# Interface Mutations in a Minibinder Against an N-Acetyltransferase Domain-Containing Protein

Target sequence: MQIKQGGLTTSAVISLLTEHHQDMLQHSPVDSVHALDLTALQAENISFWSLWSNDELAGCGAMQELDKDHAEIKSMRTAKGHLRTGVAETMLRHILVEAKKRGYRKVSLETGTQAAFLPAHRLYLKFGFQVCQPFANYQDDPYSTFMSKSL

Starting binder sequence: DHYEEAEELFKQLRKAGYSLEEAFAIMERMIETVKEDLEEDDIKFAKAMEKYMIERYGKEYEEYLKSKQ

The predicted pose of the binder on its target:
Amino acid sequence: MQIKQGGLTTSAVISLLTEHHQDMLQHSPVDSVHALDLTALQAENISFWSLWSNDELAGCGAMQELDKDHAEIKSMRTAKGHLRTGVAETMLRHILVEAKKRGYRKVSLETGTQAAFLPAHRLYLKFGFQVCQPFANYQDDPYSTFMSKSL
Amino acid sequence: DHYEEAEELFKQLRKAGYSLEEAFAIMERMIETVKEDLEEDDIKFAKAMEKYMIERYGKEYEEYLKSKQ
Repeated sequence: MQIKQGGLTTSAVISLLTEHHQDMLQHSPVDSVHALDLTALQAENISFWSLWSNDELAGCGAMQELDKDHAEIKSMRTAKGHLRTGVAETMLRHILVEAKKRGYRKVSLETGTQAAFLPAHRLYLKFGFQVCQPFANYQDDPYSTFMSKSL
Repeated sequence: DHYEEAEELFKQLRKAGYSLEEAFAIMERMIETVKEDLEEDDIKFAKAMEKYMIERYGKEYEEYLKSKQ
């Protein structure tokens, strides 16, 4: 598997992110869906990565700087053909290594109830994330959970 | 141990300020996703989550389930 930085304009990446957004809307109220703004993902304070296996897009993830000590993981997605192949774990490892290199002291994430798949929560717990209060501009929402990890 | 993992998640939710009912709702939504195409270990964890809520909070959990209907 190979991780690449960027690629938000590739059709495969756009298709994956669009599919993920539609899945979230199917399971959560519109007001609770936070995942998709392709223009926002190109912001200077966001790093985006894609993961490729045998020239197929297997997954993606992003990290947004919230302040000099704190970053947020966003847009974690595994392609349906690559589920249960270690894609999410590989991406999470990569992002945590990058967060450490950049000197962040905390990494946080929001995972909605549609995106709060049991495997995702177990993965974050396995990597030392703990449930926390809403961070940044998030508000308490029964369709979202928030987790953070000290680095 | 899946039961200990489930207990830890529930305690983290409560420590984070979720009410008993809110914690039930979050964990039940995770249990509902078990009906998706999940691996056996994740299914065992989901069963442990349900077992924890029934054993630790039996009456309160039953009342929560009724209030959803």

The target is an N-acetyltransferase domain-containing protein. The site spans a helix bearing Leu118, His121, Arg122 and Leu125, strands bearing Val131 and Thr145, and neighbouring loops. The binder has 69 residues, so higher numbers always denote the target; lower ones denote the binder unless stated otherwise.

Every structure and binding outcome here is computed, not measured. Each round mutates the template, the best design so far.

## 1. Positions 12 and 39

The first round puts glutamate in place of Gln12, which touches Gln130 and hydrogen-bonds to the Val131 backbone, and aspartate in place of Glu39, a loop residue against Arg84. The variant is predicted to bind far less strongly than the template. No reliable pose emerges. Glutamate lacks glutamine's amide donor and aspartate has a shorter reach, so either mutation could be responsible.

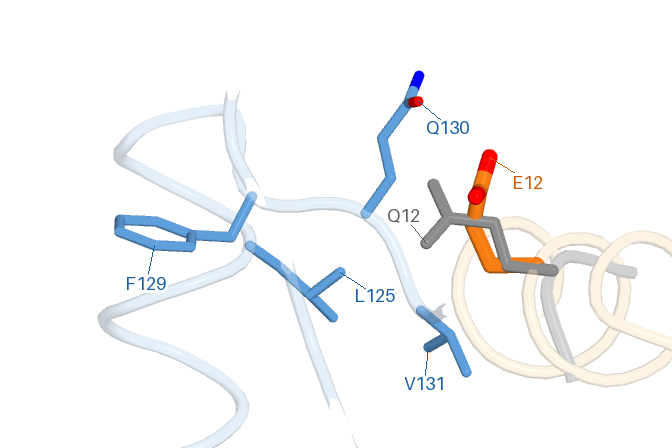
Glutamate (orange) in place of Gln12 (gray), with target residues Leu125, Gln130 and Val131 in blue. These views use one predicted model apiece and draw its polar contacts as dashes; the text goes by what most predictions agree on, which may be fewer bonds.

## 2. Positions 29 and 30

Helix 2 takes tyrosine in place of Arg29 and glutamate in place of Met30. The arginine meets Thr113 and hydrogen-bonds to the Pro142 backbone, while the methionine rests on His121. When these mutations enter the template, predicted binding declines sharply. The binder cannot be placed with confidence, perhaps because a donor is lost and a charge enters a nonpolar contact.

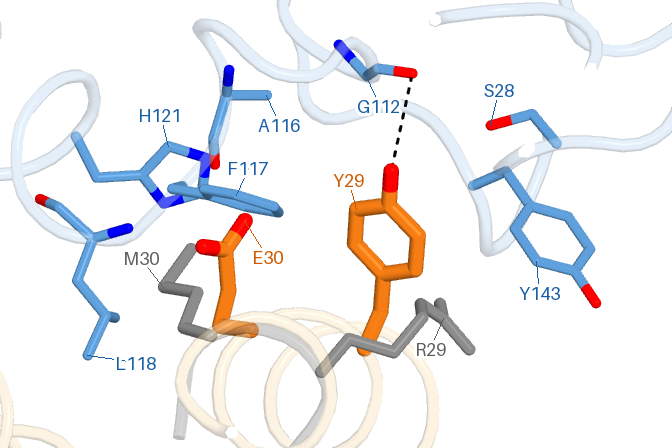
Tyrosine in place of Arg29 and glutamate in place of Met30, with target Leu118, His121 and Tyr143.

## 3. Positions 13 and 42

This round puts glutamine in place of Leu13, which touches Val131 from helix 1, and valine in place of Asp42, which touches Leu118 and forms a salt bridge with Arg122 from helix 3. The pair is a predicted winner for binding and becomes the template.

Gln13 retains Val131, and Val42 exchanges the salt bridge for nonpolar contact with Leu118 and Pro119. Tyr18 gains a hydrogen bond to the Cys132 backbone, although Arg29 and Asp41 lose theirs to the target. Better overall seating may explain the gain, which cannot be assigned to either mutation alone.

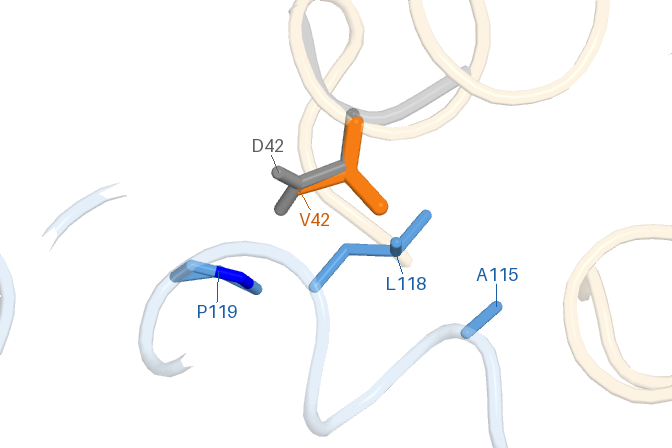
Valine in place of Asp42, with the old binder laid onto the new pose beside target Ala115, Leu118 and Pro119.

## 4. Positions 30 and 41

The variant has isoleucine in place of Met30, which now lies against Thr113, Leu118 and His121, and tyrosine in place of Asp41, a helix 3 salt-bridge partner of Arg122. Relative to the template, these mutations weaken the modelled association. Ile30 reaches only Ala115, and Tyr41 covers Leu118, Pro119 and Arg122 without pairing charges. The added aromatic surface probably cannot repay the loss of methionine's reach and aspartate's charge.

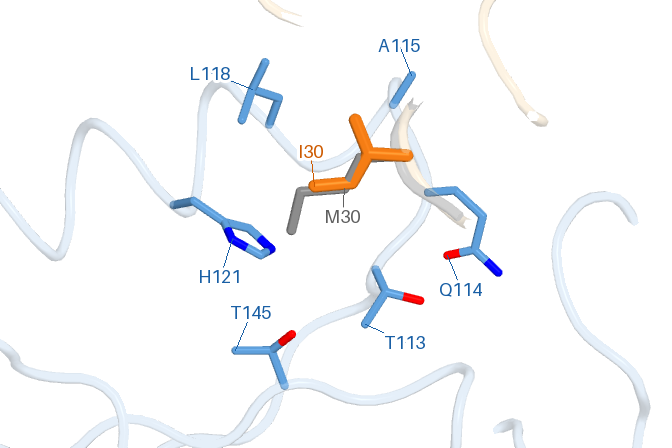
Isoleucine in place of Met30, with target Thr113, Ala115, Leu118 and His121.

## 5. Positions 9 and 38

Valine goes in place of both Leu9, which grazes His121, Leu125 and Val131 from helix 1, and Leu38, a loop residue against Ala115 and Ala116. It seems from the prediction that this variant binds much less strongly than the template. It has no dependable pose; the shorter, branched side chains may fail to span these gaps.

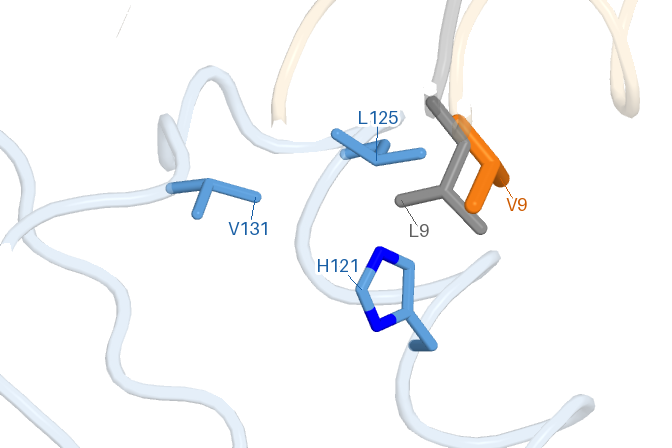
Valine in place of Leu9, with target His121, Leu125 and Val131.

## 6. Positions 16 and 35

Next come methionine in place of Ala16 and tyrosine in place of Lys35. Ala16, in helix 1, sits against Val131 and Cys132, its backbone hydrogen-bonded to Gln133; the loop lysine only brushes target His27. With both introduced, computed binding falls steeply. The pose is uncertain, but methionine may be too large for the space alanine occupies.

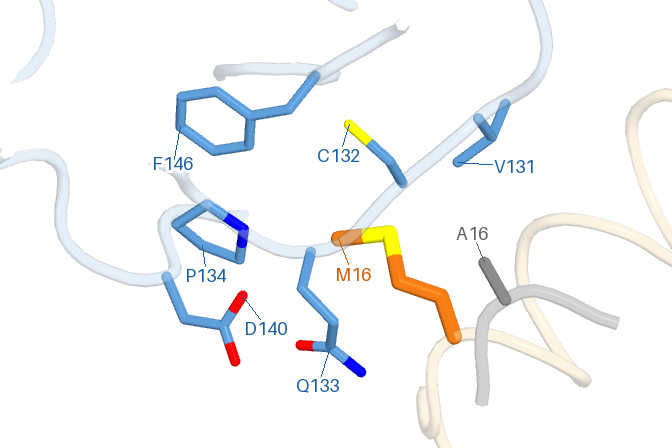
Methionine in place of Ala16, with target Val131, Cys132 and Gln133.

## 7. Positions 12 and 26

This round tries asparagine in place of Gln12, which now touches Leu125, Gln130 and Val131, and arginine in place of Ile26, which scarcely reaches Thr113 and Thr145 from helix 2. The pair counts as a winner for predicted binding and is carried forward.

Asn12 gives up Leu125 but keeps the hydrogen bond to Val131. Arg26 lies along Thr113 and Pro142, pairs with Asp140, and hydrogen-bonds to the backbones of Asp141 and Ser144. A long cationic donor plausibly suits this acidic loop, though its contribution is not isolated.

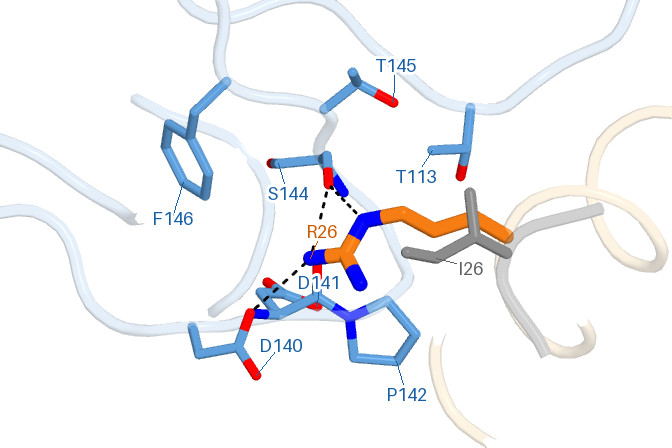
Arginine in place of Ile26, with target Thr113, Asp140, Asp141, Pro142 and Ser144.

## 8. Positions 5 and 9

Helix 1 takes lysine in place of Glu5, which pairs with Arg122, and valine in place of Leu9, now settled against His121 and Leu125. Compared with the template, this greatly weakens the predicted association. Lys5 finds no lasting partner and Val9 keeps only His121. Reversing the charge near Arg122 is probably costly, and Val9, shared with round 5, is also suspect.

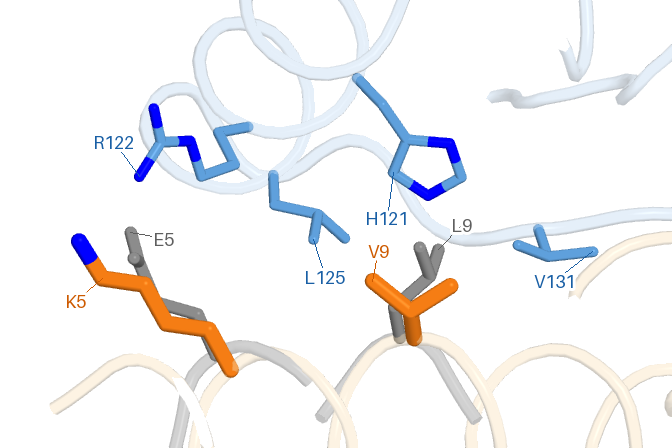
Valine in place of Leu9 and lysine in place of Glu5, with target His121, Arg122 and Leu125.

## 9. Positions 2 and 16

The mutations are lysine in place of His2, at the fringe of Arg122, and asparagine in place of Ala16, against Val131 and Cys132. The variant is expected to bind far less strongly than the template. Lys2 brings positive charge near Arg122, while Asn16 loses Cys132 and the hydrogen bond to Gln133. Repulsion and crowding may both contribute.

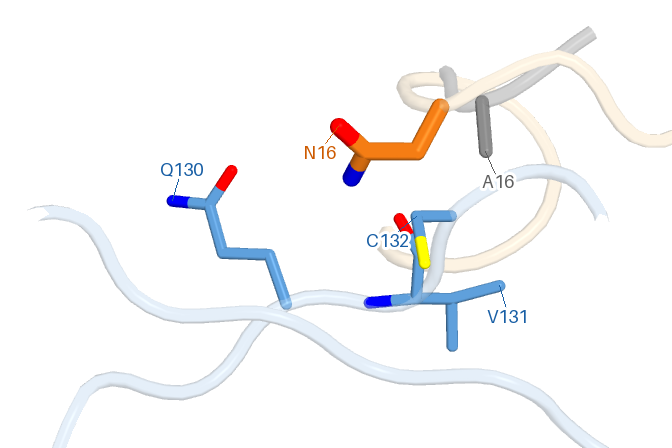
Asparagine in place of Ala16, with target Gln130, Val131 and Cys132.

## 10. Positions 35 and 38

The loop after helix 2 receives phenylalanine in place of Lys35, now hydrogen-bonded to target His27, and aspartate in place of Leu38, which covers Ala115 and Ala116. Once these are introduced, modelled binding declines markedly. Neither new residue holds a contact. The likely reasons are that phenylalanine cannot supply the hydrogen bond and a carboxylate is poorly matched to alanines.

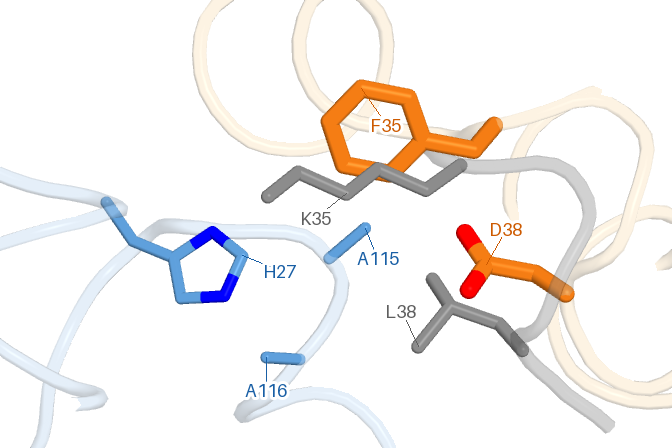
Aspartate in place of Leu38 and phenylalanine in place of Lys35, with target His27, Ala115 and Ala116.

## 11. Positions 45 and 49

Helix 3 takes tyrosine in place of Phe45 and glutamate in place of Met49. Both original residues touch Leu118, and Phe45 also meets Arg122. In predicted binding, the pair loses by a wide margin. No convincing pose remains, possibly because polar groups are costly to bury against leucine.

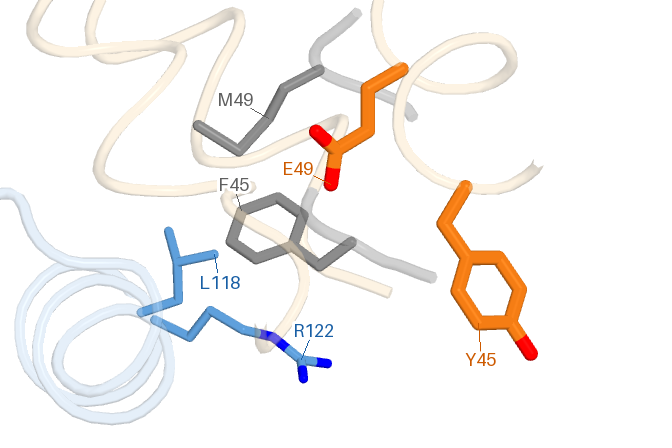
Tyrosine in place of Phe45 and glutamate in place of Met49, laid onto the earlier design's pose beside target Leu118 and Arg122.

## 12. Positions 29 and 30

Here glutamine stands in place of Arg29, which now touches Thr113 and Tyr143 and hydrogen-bonds to the backbone of target His27. Asparagine stands in place of Met30, the neighbour of Thr113, Leu118 and His121. Against the template, the computed association weakens severely, leaving the pose unresolved. As in rounds 2 and 4, removing methionine's long nonpolar chain may be part of the cause.

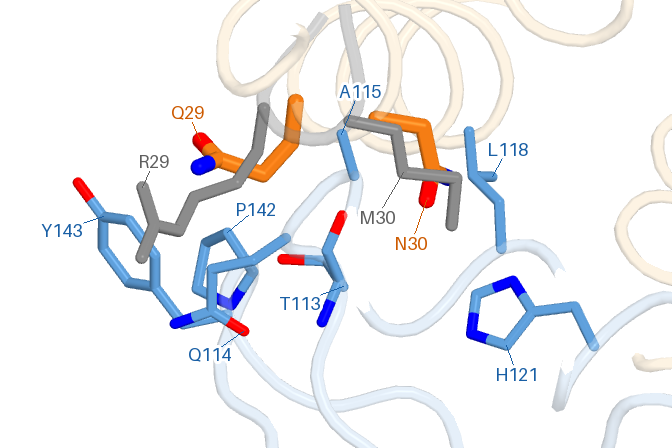
Asparagine in place of Met30 and glutamine in place of Arg29, with target Thr113, Leu118, His121 and Tyr143.

## 13. Positions 13 and 42

This round puts tyrosine in place of Gln13, against Val131, and aspartate in place of Val42, against Leu118 and Pro119. The prediction suggests that the variant binds more strongly than the template, which it replaces.

Tyr13 keeps Val131 and extends to hydrogen-bond with Thr145, while Asp42 touches Pro119 and restores the Arg122 salt bridge. A ring tipped with a hydroxyl appears well suited to these strands. Since the reversal at position 42 also accompanies a gain, valine need not be the source of the benefit in round 3.

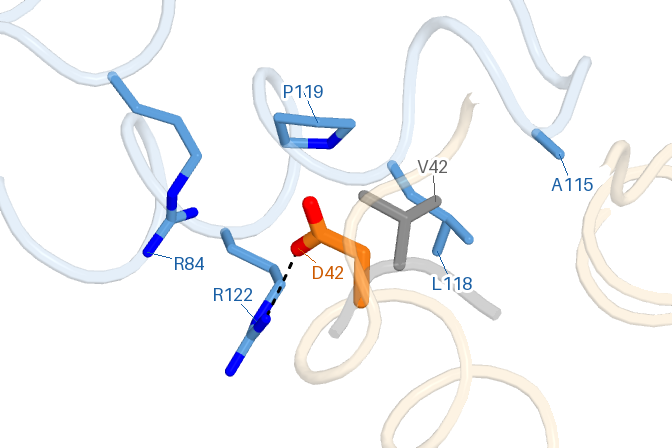
Aspartate in place of Val42, with target Leu118, Pro119 and Arg122.

## 14. Positions 16 and 39

The variant carries valine in place of Ala16, beside Val131 and Cys132, and aspartate in place of Glu39, now salt-bridged to Arg84. When these enter the template, predicted binding declines. Val16 preserves alanine's contacts, but Tyr18 leaves Val131 and Cys132 for Asp140, and Asp39 touches Arg84 without the salt bridge. Valine may displace the tyrosine, and aspartate may be too short.

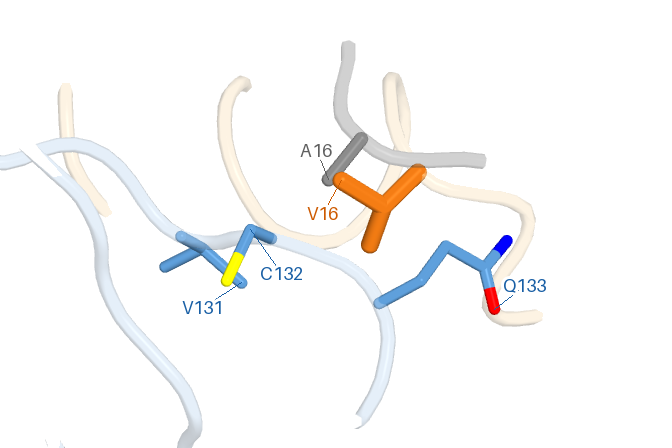
Valine in place of Ala16, with target Val131, Cys132 and Gln133.

## 15. Positions 8 and 18

Aspartate goes in place of Glu8, which skims Leu125 from helix 1, and tryptophan in place of Tyr18, a loop residue lying along Val131 to Gln133 and hydrogen-bonded to the Cys132 backbone. The pair is a heavy loser in modelled binding. Asp8 remains peripheral, whereas Trp18 touches only Asp140, suggesting that the larger ring cannot reproduce tyrosine's fit.

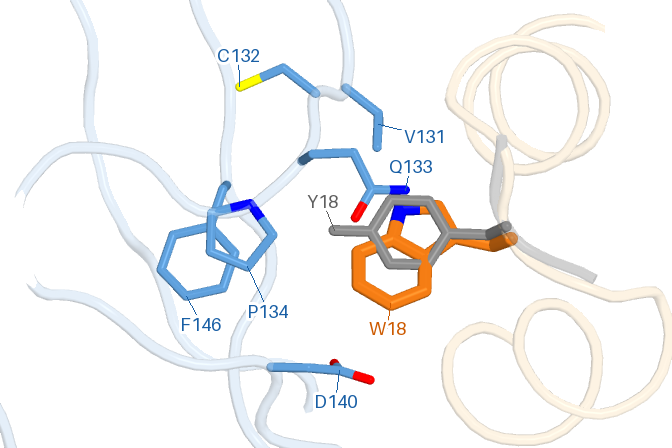
Tryptophan in place of Tyr18, with target Val131, Cys132, Gln133 and Asp140.

## 16. Positions 18 and 45

The mutations are glutamine in place of Tyr18, along Val131 to Gln133, and aspartate in place of Phe45, against Leu118 and Arg122. Relative to the template, they greatly weaken the predicted association. No trustworthy pose results, plausibly because aromatic packing disappears from separate parts of the site at once.

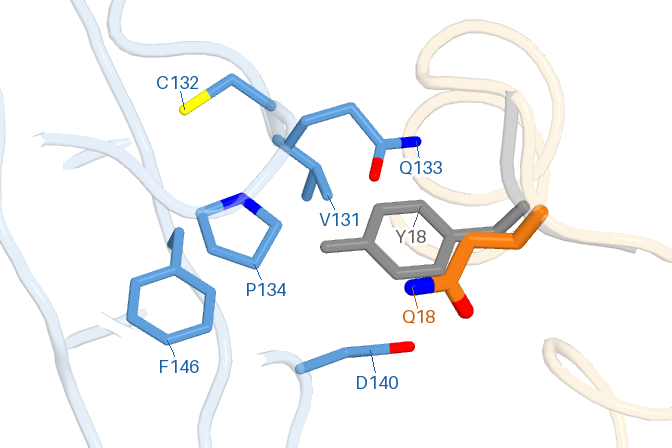
Glutamine in place of Tyr18, with target Val131, Cys132 and Gln133.

## The resulting design and the target's preferences

The best design is the template from round 13: DHYEEAEELFKNYRKAGYSLEEAFARMERMIETVKEDLEEDDIKFAKAMEKYMIERYGKEYEEYLKSKQ

It differs from the start by Asn12, Tyr13 and Arg26. It is predicted to bind far more strongly, with a confidently modelled interface.

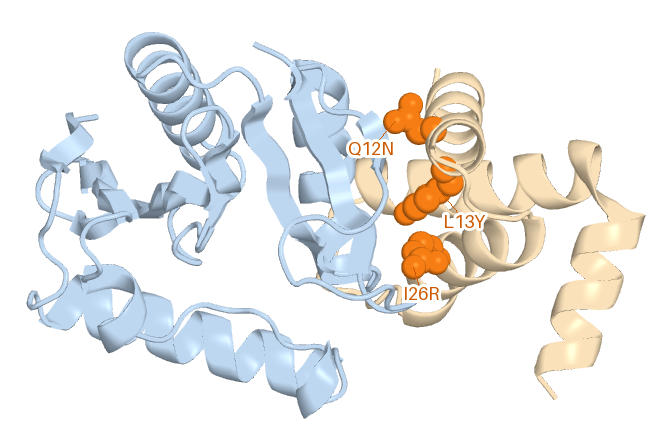
The final complex, with the target pale blue, the binder pale orange and side chains that differ from the start as orange spheres.

Because every round pairs mutations, preferences at single positions remain inferences. Along the target's strands, the predictions favor an amide donor at binder position 12, tyrosines at 13 and 18, and a small alanine at 16. Facing the acidic Asp140 loop, they favor arginine at 26. Against the target helix, they favor the nonpolar side chains of Leu9, Met30, Leu38, Phe45 and Met49, with acids at 5, 41 and 42 around Arg122 and glutamate at 39 reaching Arg84.

The predictions disfavor positive charge near Arg122, added bulk at 16, loss of the tyrosine at 18, and shorter or more polar replacements for the nonpolar residues that cover the target helix.